A binder for this site on a bacterial DNA methylase faces a mixed chemical problem. Lysine, arginine and acidic side chains lie among leucines, prolines and aromatic rings, so covering the nonpolar surface risks stranding a charge away from water. All structures and outcomes here come from computation, and none is measured.

Target sequence: MKIAYADPPYIGCAHLYRDRPDYAGEVDHAALIDRLERDYDGWILHAAATPRSFALLAPLVKPTGARWMAWVKGSAAFKRNVPVAYAWEPVIVKPARKHAVSKRLVLRDWVQESIALRRGLTGAKPEAVCHWAFEMAAARPEDRLDDLFPGTGAVTAAWHTWQRKFTLPDDLQPALPPSDSARRGRSRLRNPS

Starting binder, 80 residues: MTPEELYDALARIGDPRERARRFLEAARRVDPEIAAFPLEEAVDVVADLLEAVARGEIDPFSMYYQLRMVARDRQGLDRR

Co-folded model of the target and the binder:
Amino acid sequence: MKIAYADPPYIGCAHLYRDRPDYAGEVDHAALIDRLERDYDGWILHAAATPRSFALLAPLVKPTGARWMAWVKGSAAFKRNVPVAYAWEPVIVKPARKHAVSKRLVLRDWVQESIALRRGLTGAKPEAVCHWAFEMAAARPEDRLDDLFPGTGAVTAAWHTWQRKFTLPDDLQPALPPSDSARRGRSRLRNPS
Amino acid sequence: MTPEELYDALARIGDPRERARRFLEAARRVDPEIAAFPLEEAVDVVADLLEAVARGEIDPFSMYYQLRMVARDRQGLDRR
Repeated sequence: MKIAYADPPYIGCAHLYRDRPDYAGEVDHAALIDRLERDYDGWILHAAATPRSFALLAPLVKPTGARWMAWVKGSAAFKRNVPVAYAWEPVIVKPARKHAVSKRLVLRDWVQESIALRRGLTGAKPEAVCHWAFEMAAARPEDRLDDLFPGTGAVTAAWHTWQRKFTLPDDLQPALPPSDSARRGRSRLRNPS
Repeated sequence: MTPEELYDALARIGDPRERARRFLEAARRVDPEIAAFPLEEAVDVVADLLEAVARGEIDPFSMYYQLRMVARDRQGLDRR
């Protein structure tokens, strides 16, 4: 199956770059979701947890049947005039296939993971958030993942590390009775040619 | 090998807990989240999932998939 991962610039954030020569404006989220629904069996969409973001996205998401899930961050940076920090964000997920039903555990539609530590060049999505998102999308390792807003390539890198978790060691042996050299010796003495 | 192939390779083991230990022996080598899941709790989870596979409720791929998600959820609960 074919799965899209979309981490576009968040709604309302484009205005912070209005004065830049390369300013392109906001992503057309209606067109983006239309593309996700047209071209993919499943998809993952990151968004901001602001009222403006929810107001714009809710009517676009409703007809898709996608679920609103959550990434809960361990901490949030102080922002001027924001006394209650934004410490979580929605992750909207359309699974590529039905999840298997289990009576053992009711799994939660959220992940808790701290934001990636700042490195001088990049702020990447944490690998565990990507792995969680692939699993909420019901991905299989043989699926194709398209990273629509790749940035640093962190999502594609996470996809490869995730896929490797589905190749298990091939040097395992079935449980067998303990070998008995004396018994094997008697068996060999009885081997006719 | 795939999770399906490992399940098939272990199918001759009659004891569900022993099958679970053998499955976990492989899975813990490739997935740090599963390796961090306490072994005796993980054995209980996998033994129950193997029973669900035997009843046809889930397939072996889904069993492994759910084990990974349980291991992640378990880590989230440890922060209390």

Each candidate makes substitutions in the reference, the best binder so far, which at first is the starting design.

What is the predicted binding consequence of Phe23 to Tyr, Asp31 to Ile and Leu77 to Ala?

Result: Decline. Binder Asp31, in a loop, forms a salt bridge with target Lys165, which isoleucine cannot do, and the neighbouring bridge from binder Glu33 goes too. Ala77 gives up leucine's contact with target Arg108, and Tyr23 loses a faint touch on target Leu168. Any of these losses could contribute.

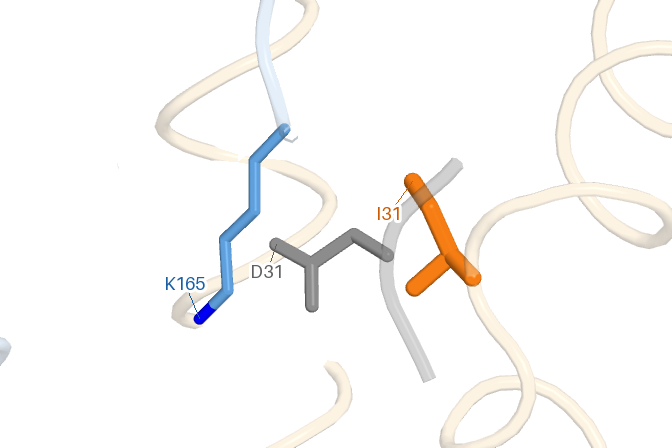
Asp31 to Ile beside target Lys165, with the old side chain gray, the new one orange and target residues blue. Throughout, dashed lines are the polar contacts of just the one model drawn; the text counts only contacts that most of the models share.

Can you tell whether Arg68 to Asn damages the interface?

Result: Yes, predicted binding suffers. From the binder's fifth helix, Arg68 pairs with target Glu135, though it lies near the like charge of target Lys165. The shorter asparagine hydrogen-bonds to that lysine instead, and the binder repositions. Losing hold of Glu135 probably costs more than the new bond returns.

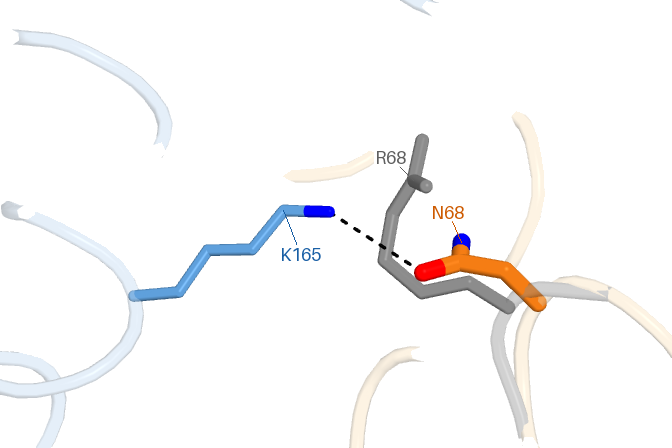
Arg68 to Asn near target Lys165, with the old binder overlaid on the new pose.

Rank Tyr64 to His against the reference: which is expected to bind more strongly?

Result: The reference. Binder Tyr64, also in the fifth helix, hydrogen-bonds to the backbone of target Lys165 and lies against that residue, Phe166 and Leu168. Histidine keeps only Phe166. The binder also moves, and its Tyr65 and Gln66 lose hydrogen bonds, so the cost may come from this wider rearrangement.

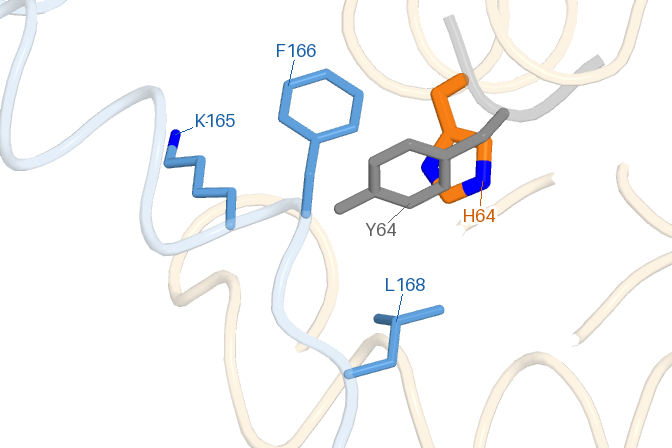
Tyr64 to His with target Lys165, Phe166 and Leu168.

What verdict describes the predicted effect of Tyr64 to Leu, Gln66 to Phe and Val70 to Asp?

Result: Improvement. Binder Phe66 trades glutamine's hydrogen bonds to target Ala100 and Ser102 for broad contact with those residues and with Leu105, Val106 and Leu107. Leu64, like the histidine before it, keeps only target Phe166, and Asp70 just grazes target Leu105. Binder Glu57 also gains a salt bridge to target Lys103. A ring covering a largely nonpolar loop is a plausible source of the gain, though its share is not isolated. All three substitutions carry forward into the new reference.

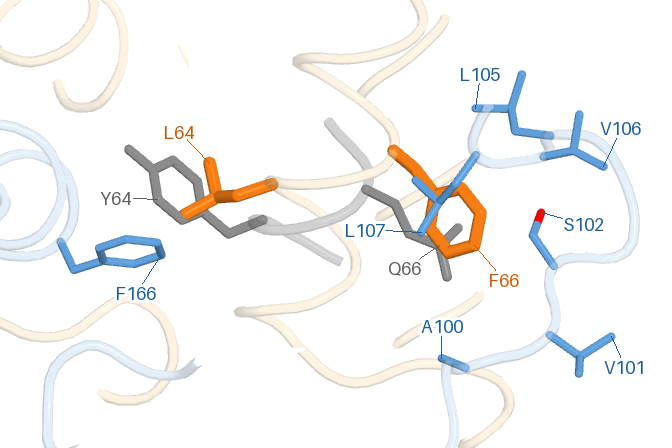
Gln66 to Phe and Tyr64 to Leu with target Ala100, Ser102, Leu105, Val106, Leu107 and Phe166.

Do Arg22 to Ile, Val30 to Asn and Met69 to Glu harm the interface?

Result: Yes, binding is predicted to suffer badly. Binder Glu69 keeps methionine's contacts with target Leu107 and Arg108 and adds a salt bridge to the arginine. Asn30 exchanges valine's contact with target Lys165 for hydrogen bonds to the backbone of target Arg164 and Thr167, while position 22 stays marginal. The new polar bonds may not repay the cost of stripping water from these groups.

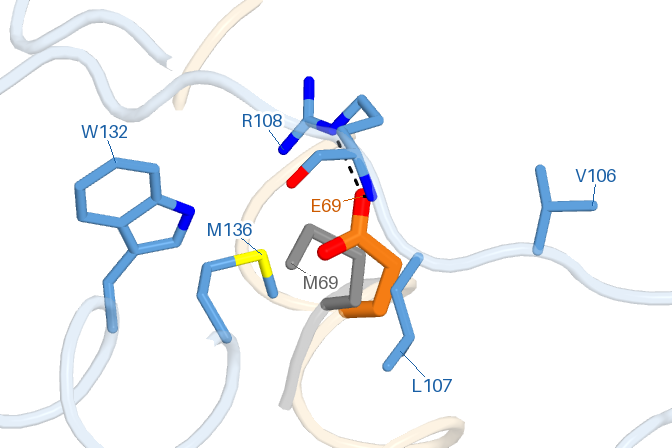
Met69 to Glu with target Leu107, Arg108 and Trp132.

Which should bind more strongly, the reference or a candidate with Leu6 to Ile, Ala26 to Val and Glu57 to Lys?

Result: The reference is predicted to be stronger. Binder Ile6 still meets target Leu168, but the bulkier Val26, in the second helix, leaves target Pro169 and Leu172 for Leu168. Lys57 gives up the bridge to target Lys103. The binder shifts, and its Met1 loses a backbone hydrogen bond to Leu168. Crowding around that leucine is one possible cause.

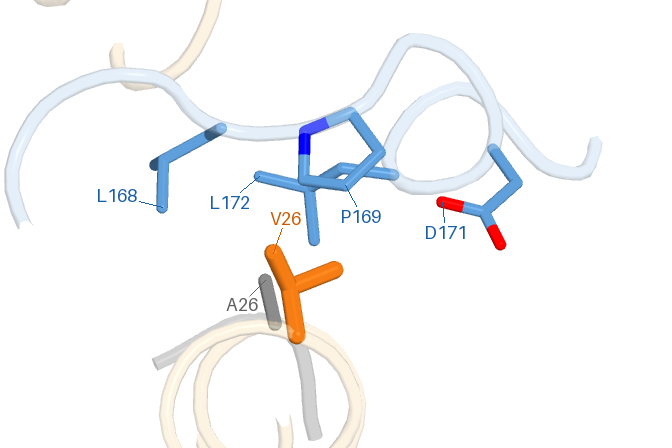
Ala26 to Val with target Leu168, Pro169 and Leu172.

What do Val30 to Leu, Glu57 to Lys and Ser62 to Asn do to predicted binding?

Result: Decline, and a large one. Binder Leu30 extends beyond target Lys165 to Thr167, Leu168 and Pro169, and Asn62 hydrogen-bonds to target His99 and the Ala100 backbone. However, Lys57 drops the bridge to target Lys103, the binder settles differently, and its Met1 and Pro3 lose interactions with Leu168. New contacts may be arriving at the expense of better ones.

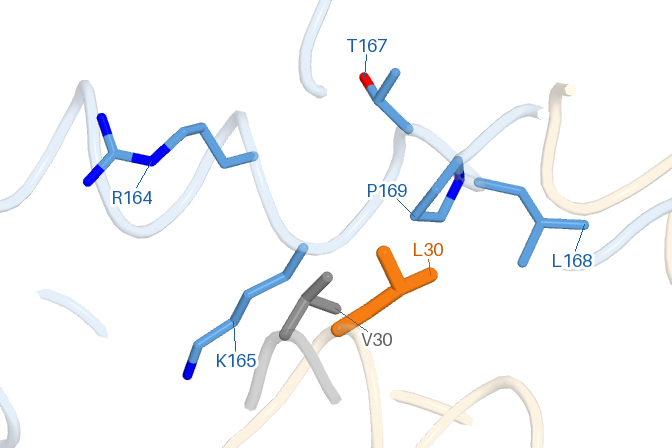
Val30 to Leu with target Lys165, Thr167, Leu168 and Pro169.

Would you say that Arg68 to Gln damages the interface?

Result: Yes, modelled binding weakens. Glutamine removes the repulsion with target Lys165 but only brushes that residue and makes no contact with target Glu135. The binder moves, and its Glu33 loses the bridge to Lys165. As with asparagine, the likely trouble is that nothing at position 68 engages Glu135.

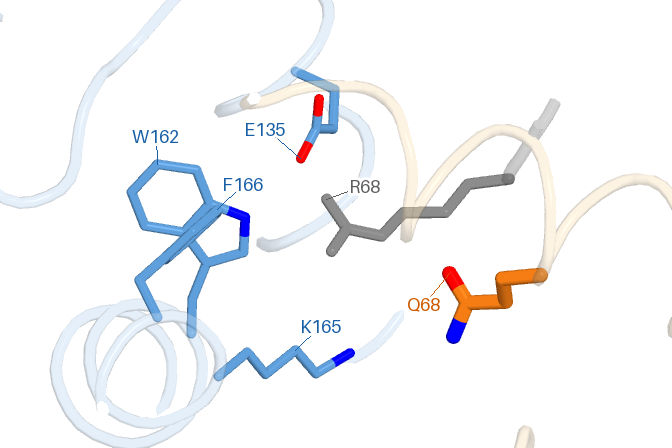
Arg68 to Gln with target Glu135, Lys165 and Phe166.

How does a candidate with Ala27 to Thr, Val30 to Phe and Phe61 to Ile rank against the reference?

Result: The reference is predicted to bind far more strongly. Binder Ile61 retains target Arg140 and Pro141 but loses phenylalanine's contact with target Phe166. Phe30 leaves target Lys165 for Leu168 and Pro169, Thr27 makes no lasting contact, and binder Arg29 loses its bridge to target Asp171. Both the missing ring at 61 and the added bulk at 30 are suspects.

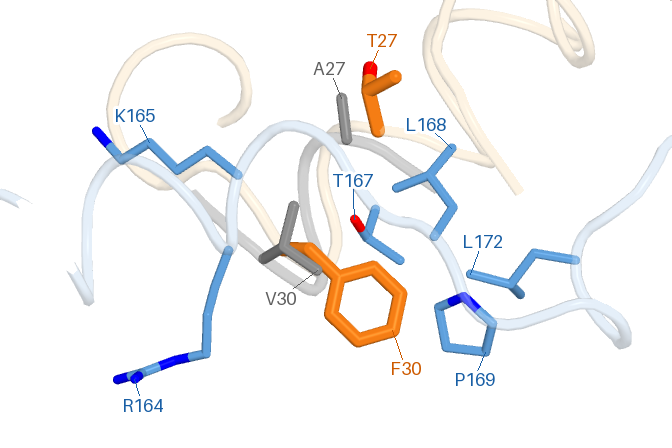
Val30 to Phe and Ala27 to Thr with target Lys165, Leu168 and Pro169.

What, is the predicted consequence of Asp48 to Ser?

Result: None. Binder Asp48, in the fourth helix, forms a salt bridge with target Arg104, whereas serine has no stable partner. The pair may be worth little because water solvates both charges well, or a new contact between binder Ile58 and target Leu105 may compensate. The reference keeps Asp48.

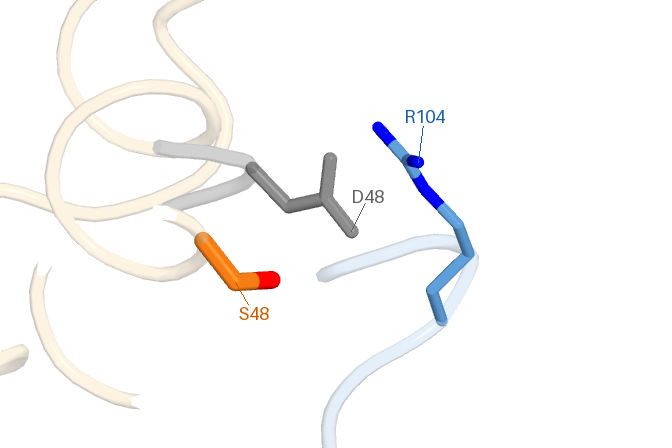
Asp48 to Ser beside target Arg104.

Is the interface damaged by Met1 to Phe, Asp31 to Leu and Glu33 to Ile?

Result: Yes, predicted binding falls sharply, and the candidate has no reliable placement on the target. In the reference, binder Met1 lies against target Leu168, Asp170 and Gln173, while Asp31 and Glu33 both pair with target Lys165. Replacing these acids with hydrocarbon probably leaves the lysine uncompensated, although Phe1 may share the blame.

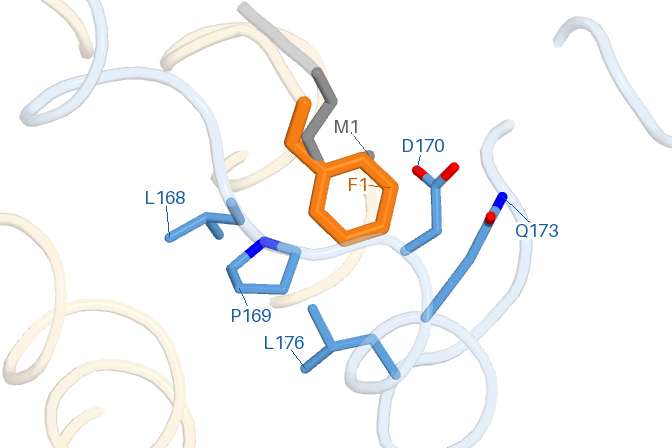
Met1 to Phe with target Leu168, Asp170 and Gln173.

Rank a candidate with Leu6 to Val, Arg22 to Met and Asp70 to Asn against the reference: which binds better in the model?

Result: The reference. Binder Val6 still reaches target Leu168, although Met1 no longer rests against it. Met22 firms up a contact with target Pro174, and Asn70 loses a glancing one with target Leu105. These small changes offer no clear explanation for the decline.

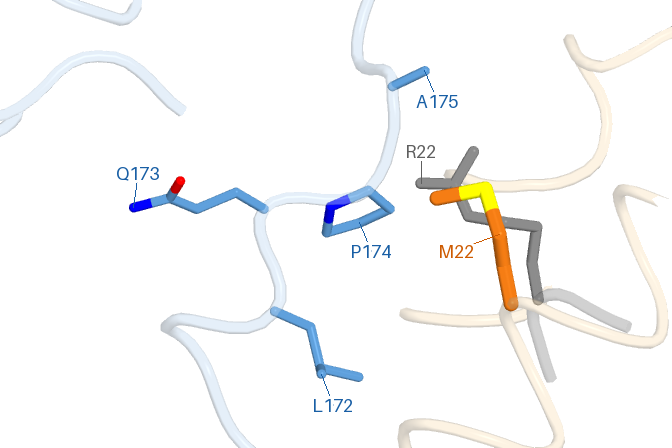
Arg22 to Met with target Leu172, Gln173 and Pro174.

Which verdict sums up the predicted effect of Asp73 to Asn?

Result: Decline. Binder Asp73, late in the fifth helix, forms a salt bridge with target Arg108. Asparagine has nearly the same shape and still touches the arginine, but it is neutral. With no other contact changing, the charge itself appears to matter.

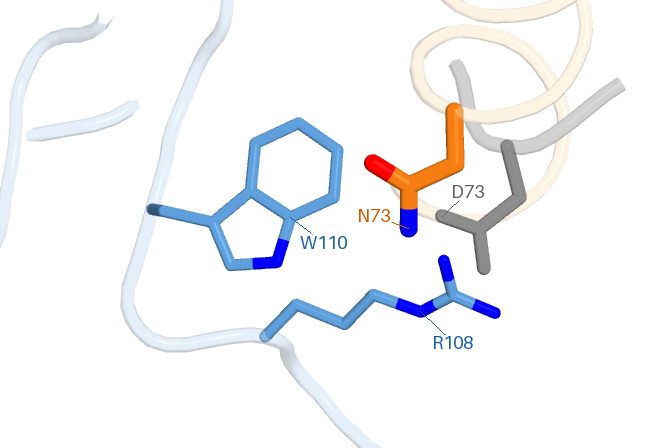
Asp73 to Asn with target Arg108 and Trp110.

Can you tell whether Glu57 to Ala hurts the interface?

Result: No, binding is expected to hold. The binder's loop loses its salt bridge to target Lys103, and alanine only skims target Ala100 and Val101. The bridge seems dispensable, so its loss alone is unlikely to explain the earlier Lys57 candidates. The reference keeps Glu57.

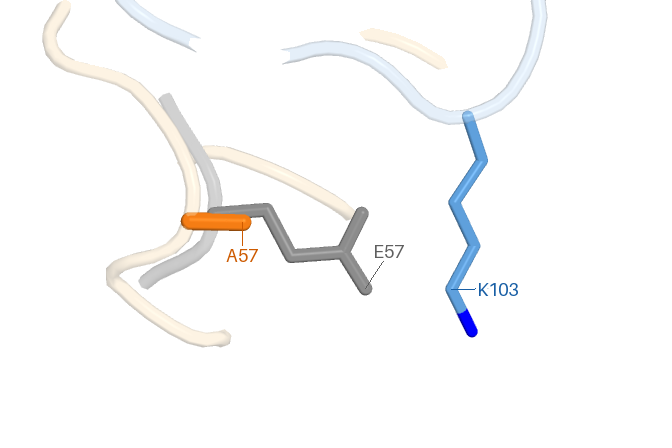
Glu57 to Ala beside target Lys103.

Between Arg68 to His and the reference, which is predicted to bind more strongly?

Result: The candidate appears stronger. Binder His68 replaces the salt bridge to target Glu135 with a hydrogen bond, and its ring rests against both Glu135 and target Phe166. Probably mostly neutral, it also avoids arginine's repulsion with target Lys165. Asparagine and glutamine shed the charge too but let go of Glu135, which suggests that histidine gains by keeping this partner while adding a ring contact. His68 carries forward into the new reference.

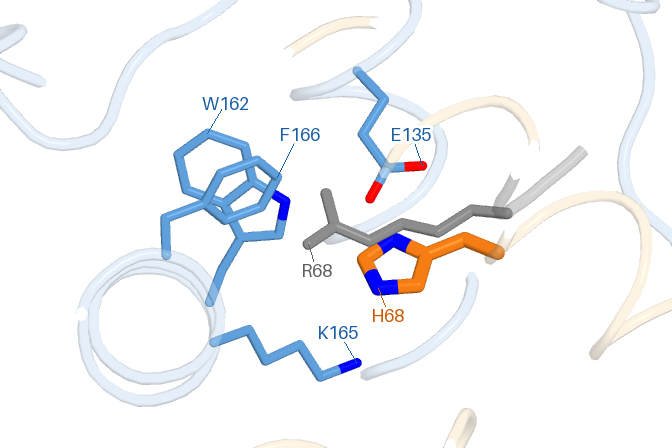
Arg68 to His with target Glu135, Lys165 and Phe166.

How does Asp31 to Glu affect predicted binding?

Result: Decline, and a steep one. The model no longer finds a dependable arrangement for the complex. Glutamate keeps the charge that pairs binder Asp31 with target Lys165, but is one methylene longer. Aspartate's exact reach, or its ability to shape the binder's loop, may therefore matter as well as its charge.

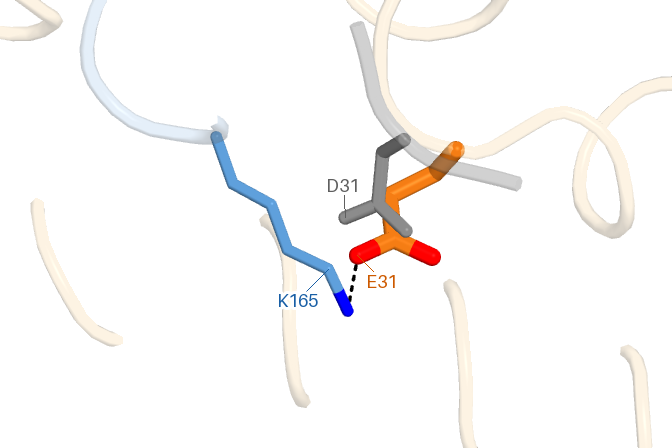
Asp31 to Glu beside target Lys165.

Do Glu57 to Lys, Phe66 to Asn and His68 to Gln damage the interface?

Result: Yes, binding is predicted to suffer severely, with no trustworthy bound structure. The candidate removes binder Phe66 from target Leu105, Val106 and Leu107, and His68 from target Glu135 and Phe166. Glu57 is only loosely in touch with the target in this reference, so losing the rings is the likelier cause, though the effects cannot be separated.

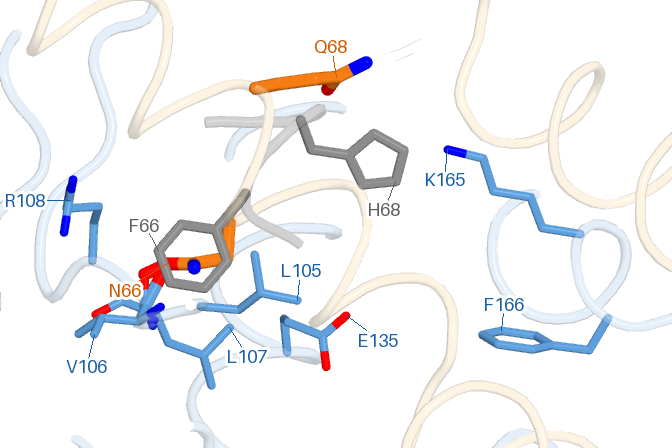
Phe66 to Asn and His68 to Gln with target Leu105, Val106, Leu107, Glu135 and Phe166.

Rank Leu6 to Glu against the reference: which is expected to bind more strongly?

Result: The reference, by a wide margin, and the candidate cannot be placed with confidence. Binder Leu6, in the first helix, lies against target Leu168, a contact that isoleucine and valine also make. Glutamate would bring a charge to this nonpolar spot, near target Asp170 and Asp171, and might also unsettle the binder's own fold.

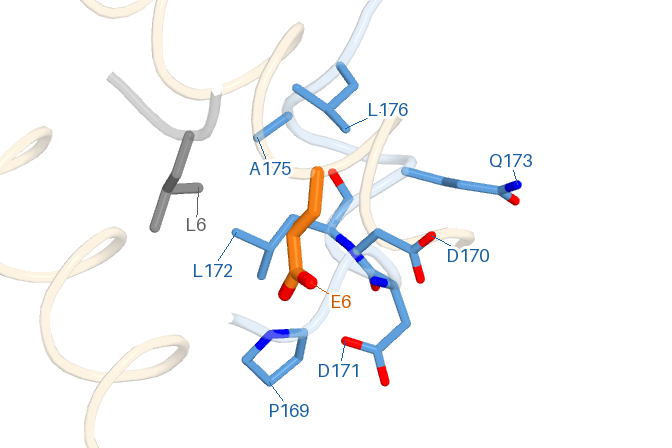
Leu6 to Glu overlaid on the reference pose, with target Pro169, Asp170, Asp171 and Leu172.

The best design overall carries Tyr64 to Leu, Gln66 to Phe, Arg68 to His and Val70 to Asp. Its interface is modelled with confidence, and its predicted binding is far better than that of the starting design.

Final binder: MTPEELYDALARIGDPRERARRFLEAARRVDPEIAAFPLEEAVDVVADLLEAVARGEIDPFSMLYFLHMDARDRQGLDRR

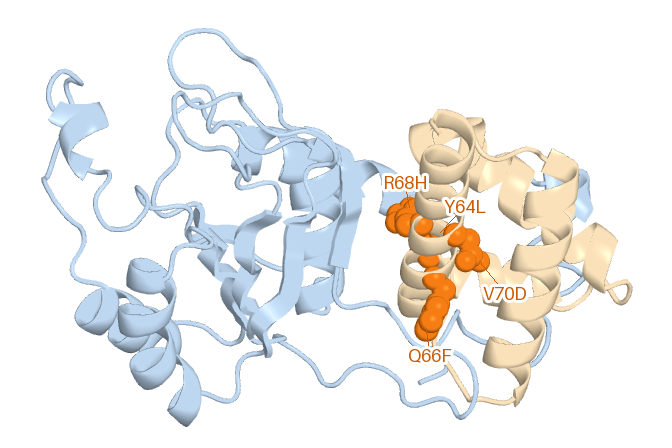
The whole final complex, with the target pale blue, the binder pale orange and side chains that differ from the start as orange spheres.

The predictions favor a binder whose fifth helix carries much of the interface on rings. Phe66 covers target Leu105 to Leu107, while Phe61 and Tyr65, joined by Leu64, gather around target Phe166. At binder position 68 they favor histidine, which engages both target Glu135 and Phe166, over arginine, and arginine over either amide. Nearby, binder Met69 supplies an uncharged contact with target Leu107 and Arg108.

They also favor particular charge pairs: binder Asp31, supported by Glu33, at target Lys165, and binder Asp73 at target Arg108. The salt bridges from binder positions 48 and 57 each look optional. Around target Leu168 and Pro169, the preferred binder keeps nonpolar Met1, Pro3, Leu6 and Val30, with a small Ala26, although most of this evidence comes from combined substitutions. On these predictions, the things to avoid are a negative charge at position 6, a longer or nonpolar residue at 31, a neutral amide at 73, and probably extra bulk at 26 or 30, even when it adds contacts.